Biochemist: The target is tRNA (Adenine(37)-N6)-methyltransferase from Pseudomonadota.

Target sequence: MLLQQITLPIIGIVNSPLKQKFGTPRQPNLVDINATISMLPPYNVLSAFEGIAQFSHLWIIWQFHQNRINPNPSNFQPTVRPPRLGGNQKIGVFASRSMYRPANIGLSVVKFSHIENSEAGLRLHIIGADMVDGTPVIDIKPYLPYSDSIDDAIAGYASQKPVIKSVHWHPDLLQDLSHIAVKSQLKQTDWQTIEQLIAQDPRPAYRQQALNTPFVMRYQNVDVHFSQIADSVLQIQAIELLN

Starting minibinder: SEYVFRRHRKLKERSEDVKRRSAEFGKLLNQADELFEKMEKEGLNVELGMKLDDVKEEIEKLAQRKQKEGDPLAEAALNNLDEIVMLDIEFFGF

Folding the sequences together gives this model.
């Protein structure tokens, strides 16, 4: 007998400077990205969050929201190619965090900053999210270290932390940065976040050694132009305001 | 959307040189074009996304082999792959 499907609510929408998947960290807490969750009616009531400020971290259950997936058990894809393995290596979909999975959901632990209840609505301020702008949120739960933290866990093929690359700003860009800040309305924390994002090296695996090959990462209302200038060194070469 | 269609047409134009000079790369680049056209018509779905991931991997493997052989088309094909990766992101949106 085939299992029935369930319907899950959308309780909020993520607001993030990460406007596209390219450049978005593959896991939470790799970059200190400031984001918010705008709560939707009827879930936008302060009483539903009573006590939440006692927690430093939250589980966010969210939707990989761009696909209208028509689930069909006969079309189940049991293996995926995770980005970090390179080559032709495939692994079981349940041994991965790939978006190409039967349930179209993600799970992320993020840092909770504070609740904003203003004319802009009820918003949860979070740090370290790995979600693009507009991502629907299904549920929020507190992170409980005594049960959720497994210090001696083994992660097999996924055991190594991503290598952080050095990031330099082109001198010509630094001379112009104050003018760019005015036009874009980006703040110092945005420049720090951009630097952290580039340090994670969002380039595809086959380009991780490619010198002087230009790439562009979108952040909020700008395009960040960068390339590798030396072994393990990336340079931000231009910031282009989007119209 | 018209923006995504225009970006895909530019990719098709920029990939013509590689397609003419290599049957192997041309086959794979045409497969990517067909998948983008299908996604434009049918919208986002997991099956088409995974097929596109397979094509991207095949282009990468072929380029690595051609690079070891000293074939100058390897870098041109990788430039086409860069555009496929970026278009994939823009086509899917959020």
């Amino acid at each position: 007998m085939l299992l029935q499907q369930i319907t899950l609510p959308i309780i909020g929408i993520v607001n993030s400077p990460l406007k596209q998947k390219f450049g978005t960290p593959r896991q939470p807490n790799l970059v200190d990205i400031n984001a918010t969750i705008s709560m939707l009616p009827p879930y936008n009531v302060l009483s539903a969050f009573e006590g939440i400020a006692q927690f430093s971290h939250l589980w966010i259950i969210w939707q990989f929201h761009q696909n209208r997936i028509n689930p069909n058990p006969s079309n189940f894809q049991p293996t995926v190619r995770p980005p970090r393995l390179g080559g032709n290596q495939k692994i079981g979909v349940f041994a991965s965090r790939s978006m190409y999975r039967p349930a179209n959901i993600g799970l992320s632990v993020v840092k909770f900053s504070h609740i904003e209840n203003s004319e802009a609505g009820l918003r949860l301020h979070i740090i370290g999210a790995d979600m693009v702008d507009g991502t629907p949120v299904i549920d929020i739960k507190p992170y409980l270290p005594y049960s959720d933290s497994i210090d001696d866990a083994i992660a097999g093929y996924a055991s190594q932390k991503p290598v952080i690359k050095s990031v330099h700003w082109h001198p010509d860009l630094l001379q112009d940065l104050s003018h760019i800040a005015v036009k874009s309305q980006l703040k110092q924390t945005d420049w720090q976040t951009i630097e952290q994002l580039i340090a994670q090296d969002p380039r595809p695996a086959y380009r991780q050694q490619a010198l002087n090959t230009p790439f562009v990462m979108r952040y909020q209302n700008v395009d960040v132009h960068f390339s590798q200038i030396a072994d393990s060194v990336l340079q931000i070469q231009a910031i282009e305001l989007l119209n | 959307s018209e923006y995504v269609f225009r970006r895909h047409r530019k990719l098709k134009e920029r990939s013509e040189d590689v397609k003419r000079r290599s049957a192997e790369f041309g086959k794979l680049l045409n497969q990517a074009d067909e998948l983008f056209e299908k996604m434009e018509k049918e919208g986002l779905n997991v099956e088409l996304g995974m097929k596109l991931d397979d094509v991207k991997e095949e282009i990468e493997k072929l380029a690595q082999r051609k690079q070891k052989e000293g074939d100058p088309l390897a870098e041109a094909a990788l430039n086409n792959l860069d555009e496929i990766v970026m278009l994939d992101i823009e086509f899917f949106g959020f």

Structural biologist: All the structures and binding outcomes here are predictions, with no affinity measurements behind them.

Biochemist: What does D82V/F94D do to the starting binder?

Structural biologist: Binder D82, in helix 4, hydrogen-bonds to target Y206 and forms a salt bridge with R207, while the terminal F94 has no consistent partner. The result is a large predicted loss, and the binder can't be placed reliably. Valine's inability to make those polar bonds is a plausible cause, though F94D may contribute.

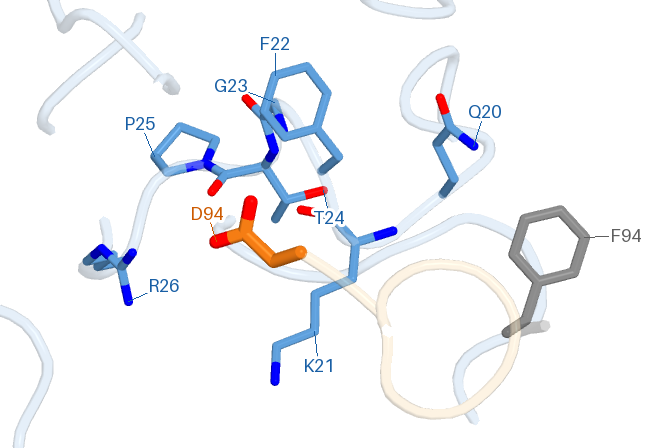
F94D overlaid on the reference pose near target K21, F22 and R26, with the old side chain gray, the new one orange and target residues blue. Only one of the repeated predictions is pictured each time, with dashes for its possible hydrogen bonds; the text goes by what most predictions agree on, which may be fewer bonds.

Biochemist: And L81F/D82H, again from the start?

Structural biologist: Binder L81 rests against target Y206, which D82 also contacts. The pair is predicted to destabilize the complex severely. No dependable binding arrangement emerges; two rings may crowd this spot, and histidine lacks aspartate's negative charge.

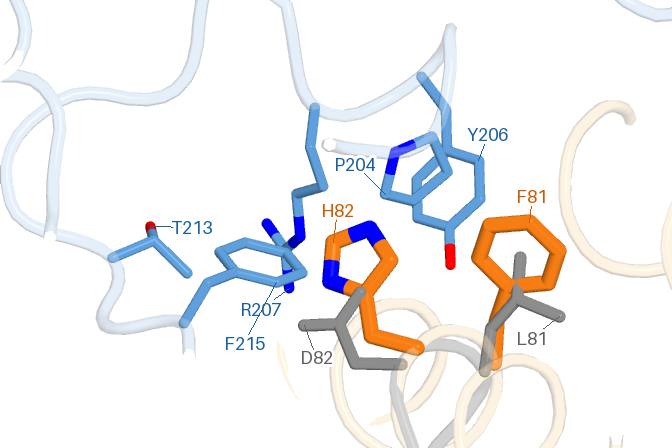
L81F/D82H overlaid on the reference pose, with target P204, Y206 and R207.

Biochemist: What about D82R alone?

Structural biologist: That isolates the aspartate bonded to target Y206 and R207. It gives a large predicted loss, again without a credible pose. A positive side chain facing R207 probably turns attraction into repulsion. The starting design remains the reference.

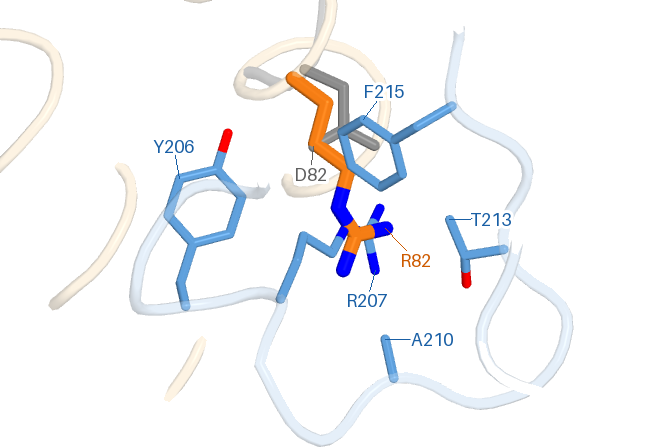
D82R overlaid on the reference pose beside target Y206, R207 and F215.

Biochemist: How does D88H fare?

Structural biologist: Binder D88, further along helix 4, has no lasting contact with the target. Histidine brings a predicted gain, and this design becomes the reference. H88 hydrogen-bonds to target Y100, as do binder D53 and the G49 backbone, although binder I89 leaves target F22. Either the new bond or the removal of an unpaired charge may help the binder settle around Y100.

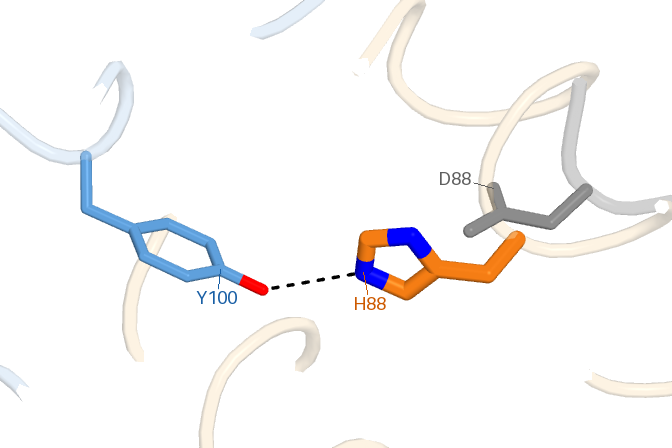
D88H with target Y100.

Biochemist: With H88 in place, what comes of G49I/F92Y?

Structural biologist: Binder G49, in helix 3, makes that backbone bond to target Y100. F92, in helix 4, touches target I69 and bonds backbone to backbone with R68. The predicted loss is large. The binder shifts, I49 meets target I69, Y92 moves onto target Y100, and binder D53 loses its hold there. Extra bulk at either position may disturb the fit.

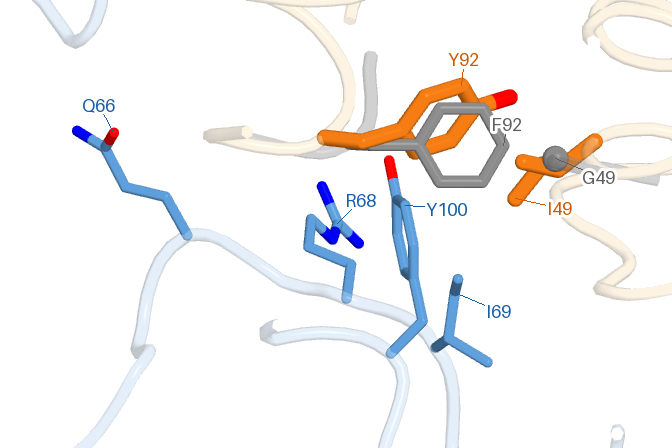
G49I/F92Y among target R68, I69 and Y100.

Biochemist: What happens with K56M?

Structural biologist: Binder K56 sits in helix 3 without a regular target partner. Predicted binding is essentially unchanged, so the reference stands. Methionine finds no partner either. Elsewhere, binder D53 trades target Y100 for a salt bridge with R81, one of several exchanges that may cancel out.

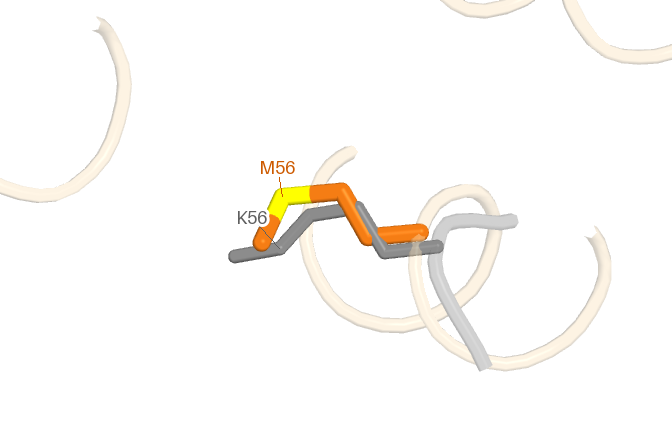
K56M, with no target residue near enough to be drawn.

Biochemist: And M50H/N79K?

Structural biologist: In helix 3, M50 lies against target Q77 and Y100; in helix 4, N79 hydrogen-bonds to target R207. These replacements are predicted to destabilize the complex. H50 keeps the same neighbours, but K79 only grazes R207, and the shifted binder loses its G49 and D53 bonds to Y100. Lysine may be repelled by the arginine, though its effect can't be separated from histidine's.

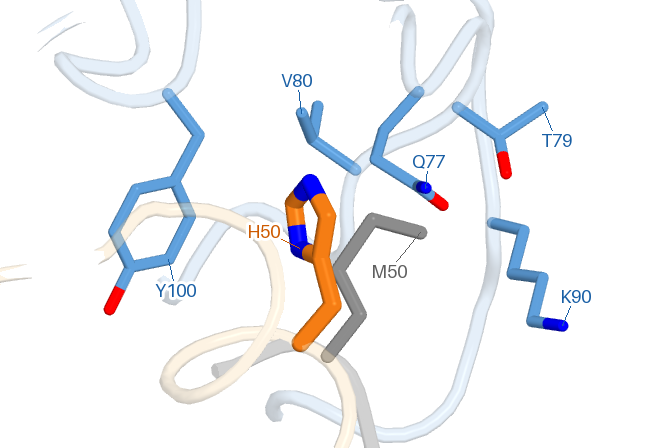
M50H near target Q77, V80 and Y100.

Biochemist: How does L44Q/E75Y compare?

Structural biologist: The binder's loop residue L44 contacts target R68, and E75 in helix 4 pairs with the charge of target R207. Here there is a large predicted loss. Q44 still reaches R68 and adds target N67, but Y75 has no stable contact, and the binder's G49 bond to Y100 disappears. Losing the salt bridge is a likely contributor.

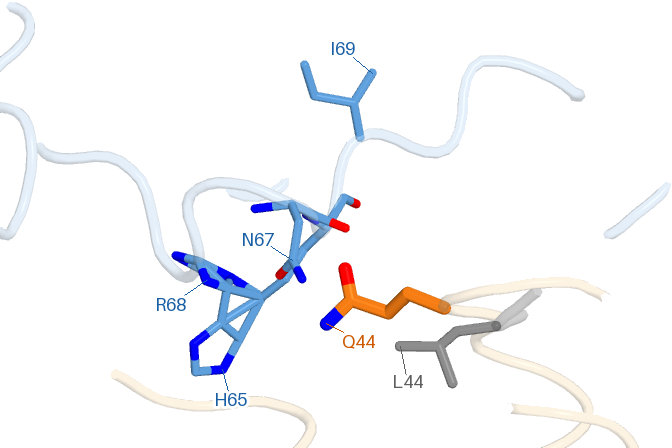
L44Q beside target N67, R68 and I69.

Biochemist: What about E57P/D82I/M86H?

Structural biologist: Binder E57 forms a salt bridge with target R81 and touches G87, D82 holds target Y206 and R207, and M86 leans on target F22. Together the replacements are predicted to destabilize the complex greatly. With no trustworthy pose, I can only infer why: proline may distort helix 3, and isoleucine cannot reproduce the aspartate's side-chain bonds.

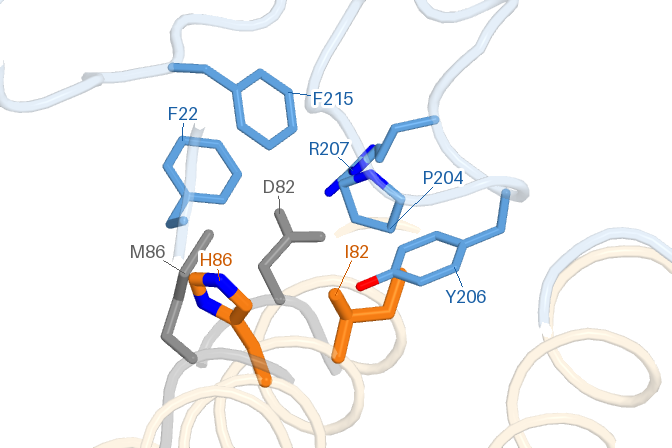
D82I/M86H overlaid on the reference pose, with target F22, Y206 and R207.

Biochemist: What does N45S/D53E/V85T do?

Structural biologist: The binder's loop residue N45 brushes target I69 and N75, D53 bonds to and lies against target Y100, and V85 contacts target Y206. This is a predicted loss. S45 still brushes I69, E53 retains both interactions with Y100, and T85 hydrogen-bonds to Y206, so the contacts don't explain the outcome.

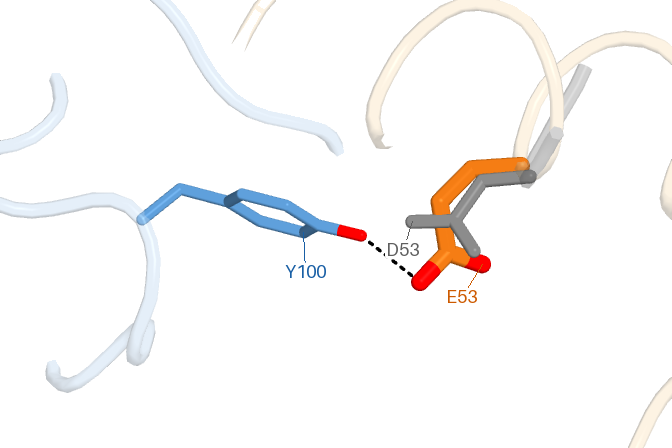
D53E with target Y100.

Biochemist: And V46S?

Structural biologist: Binder V46, in helix 3, nestles against target I69, Q77 and Y100. The modelled complex is about as stable as before, and valine stays. Serine gives up I69 but keeps the other neighbours, suggesting that a small polar residue is tolerated here.

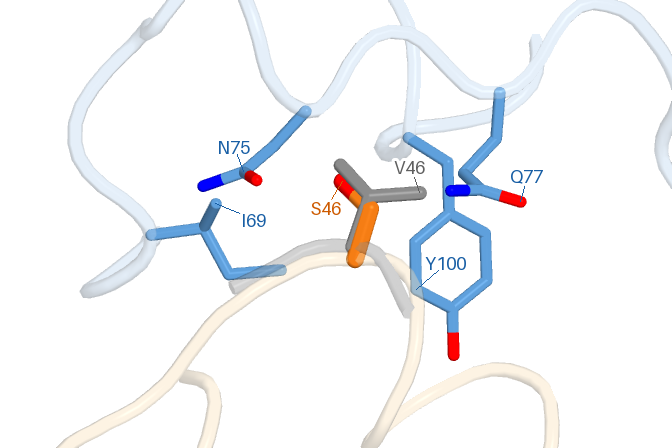
V46S among target I69, Q77 and Y100.

Biochemist: How does N79Y/D82Y turn out?

Structural biologist: Both original binder residues engage target R207, and D82 also bonds to target Y206. A large predicted loss follows, with no convincing placement of the binder. Two bulky, neutral rings probably suit this charged site poorly, in line with the other designs lacking D82.

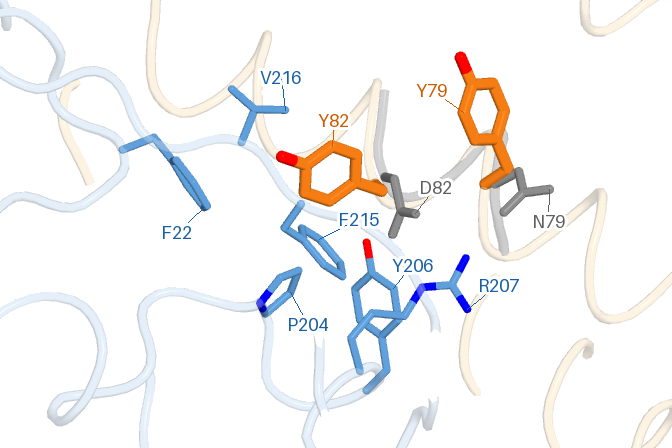
N79Y/D82Y overlaid on the reference pose near target Y206, R207 and F215.

Biochemist: What of L44W/E75W?

Structural biologist: In the reference, L44 touches target R68 and E75 makes its salt bridge to target R207. The tryptophans are predicted to destabilize the complex strongly. W44 reaches target N67, M99 and Y100, while W75 hardly meets R207. The binder shifts, taking V46 off target I69 and Q77. Both the missing charge and the bulk in the loop could be responsible.

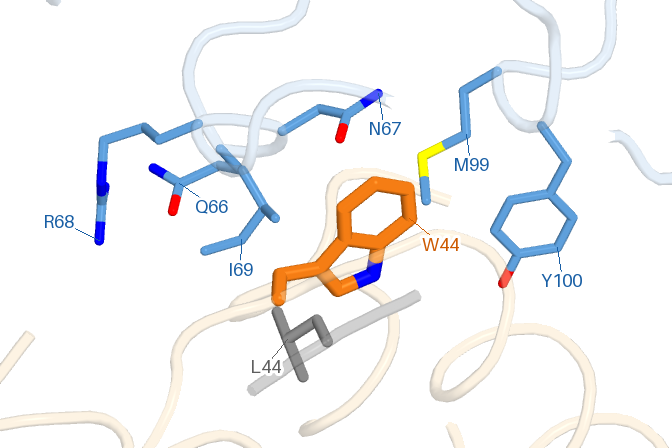
L44W with target N67, R68, M99 and Y100.

Biochemist: What happens with K56M/F94P?

Structural biologist: Binder K56 has no settled contact, whereas F94 in this reference lies against target N67, I69, M99 and Y100. The pair yields a predicted gain, and both replacements carry forward. M56 remains unpartnered, and P94 only skims target K21, T24 and R84. The binder repositions, however, pairing D53 with target R81 and bringing V85 against target P204 and H88 against target Y100. Since K56M alone was neutral, proline probably drives the gain, perhaps by letting the binder reseat.

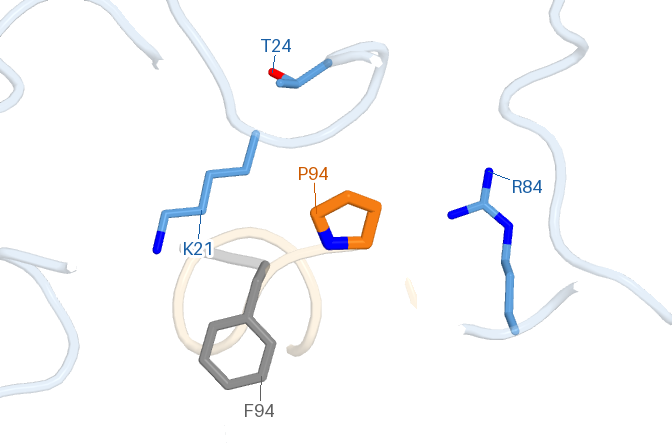
F94P near target K21, T24 and R84, with the old binder overlaid on the new pose.

Biochemist: From that reference, what does E57D do?

Structural biologist: Binder E57 now simply rests against target R81. There is no appreciable predicted change, so glutamate is retained. Aspartate keeps the contact and the charge, which suggests the extra length matters little.

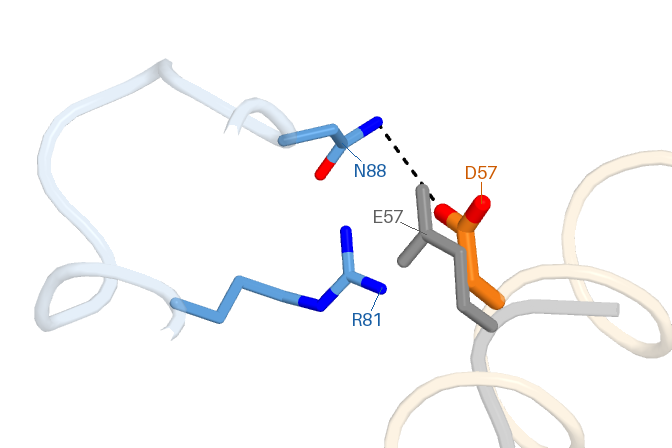
E57D beside target R81 and N88.

Biochemist: And Y3E/E60L?

Structural biologist: Y3, in helix 1, just grazes target Q20, and E60, in helix 3, lies against target Y206. This design is predicted to stabilize the complex and becomes the reference. E3 only brushes target R218, while L60 contacts both target L85 and Y206. Binder M56 also reaches L85, and D53 returns from target R81 to Y100. Leucine plausibly suits that hydrophobic patch better than glutamate, although neither replacement is seen alone.

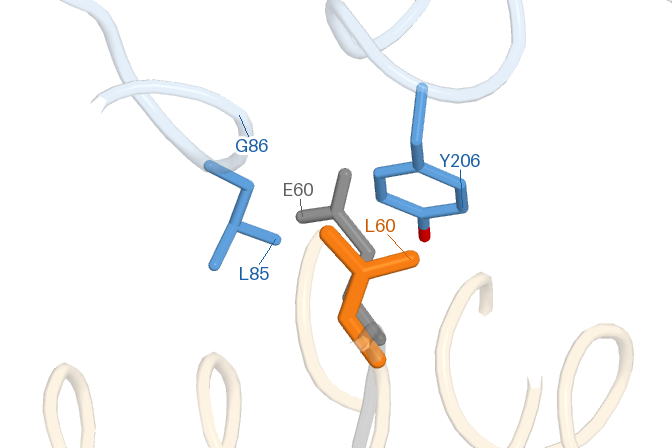
E60L with target L85, G86 and Y206.

Biochemist: How about M86I/H88V/F91L?

Structural biologist: All three are in helix 4. M86 contacts target F22, P204 and F215; H88 hydrogen-bonds to target R84 and Y100; F91 lightly touches target K21, Q66 and N67. The combination gives a predicted gain and is kept. I86 retains F22 and F215, V88 rests against R84, and the L91 backbone bonds to target H65. Compact aliphatic side chains may fit better, but none can take individual credit. The histidine's bonds appear dispensable in this setting.

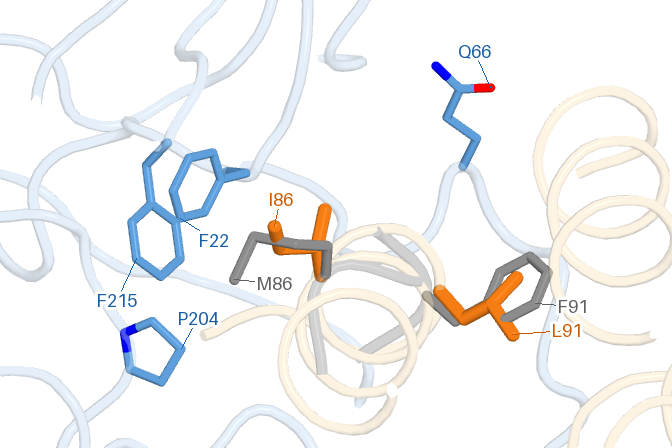
M86I/F91L with target F22, Q66, P204 and F215.

Biochemist: What does D53N/N79H/F92N do?

Structural biologist: Binder D53 now forms a salt bridge with target R84 besides engaging Y100. N79 bonds to target R207, and F92 lies against target I69 and Y100. The outcome is a large predicted loss. N53 has no persistent partner, H79 scarcely reaches target R207 and T213, and N92 touches target M99 instead. Losing a charge pair, hydrogen bonds and aromatic packing could each contribute.

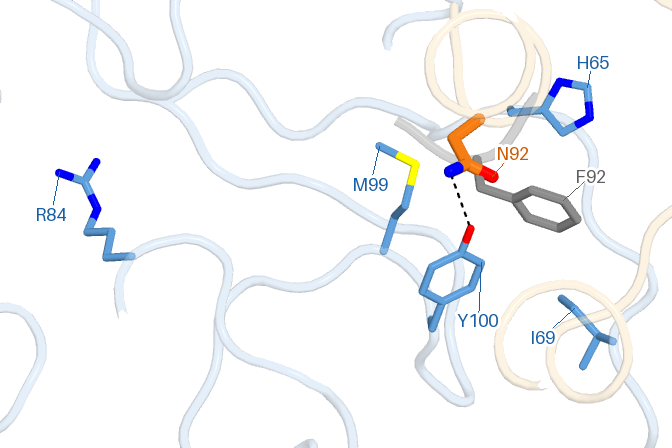
F92N among target I69, M99 and Y100.

Biochemist: Which design is best overall?

Structural biologist: The one carrying Y3E/K56M/E60L/M86I/D88V/F91L/F94P relative to the start. It shows a large predicted gain over that design, and its interface is modelled with confidence.

Its sequence: SEEVFRRHRKLKERSEDVKRRSAEFGKLLNQADELFEKMEKEGLNVELGMKLDDVMEEILKLAQRKQKEGDPLAEAALNNLDEIVILVIELFGP

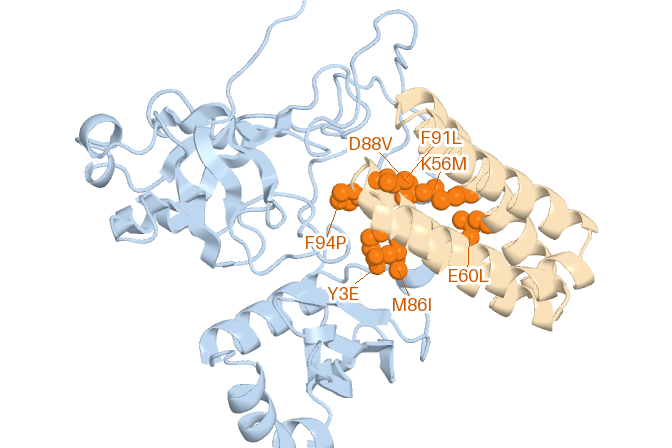
The whole final complex, with the target pale blue, the binder pale orange and side chains that differ from the start as orange spheres.

Biochemist: So what does this target want from a binder?

Structural biologist: The predictions favor an acidic, polar cluster around target R207: aspartate at binder position 82, which also bonds to target Y206, supported by E75 and N79. The case is strongest for D82, since every design replacing it loses a reliable pose. The evidence for E75 and N79 comes only from combined replacements.

Around that cluster, they favor aliphatic side chains. Binder L60, L78, L81 and V85 surround target Y206, M56 meets target L85, and I86 and I89 cover target F22. At target Y100, the preferred arrangement has glycine at binder position 49, methionine at 50, phenylalanine at 92 and an aspartate at 53 that also pairs with target R84. Toward the binder's end, the best design uses the smaller V88, L91 and P94, while positions 46 and 57 tolerate serine and aspartate respectively.

The predictions argue against placing positive charges or bulky rings opposite target R207, and against combinations that crowd the binder's face at target Y100 or strip away its contacts there.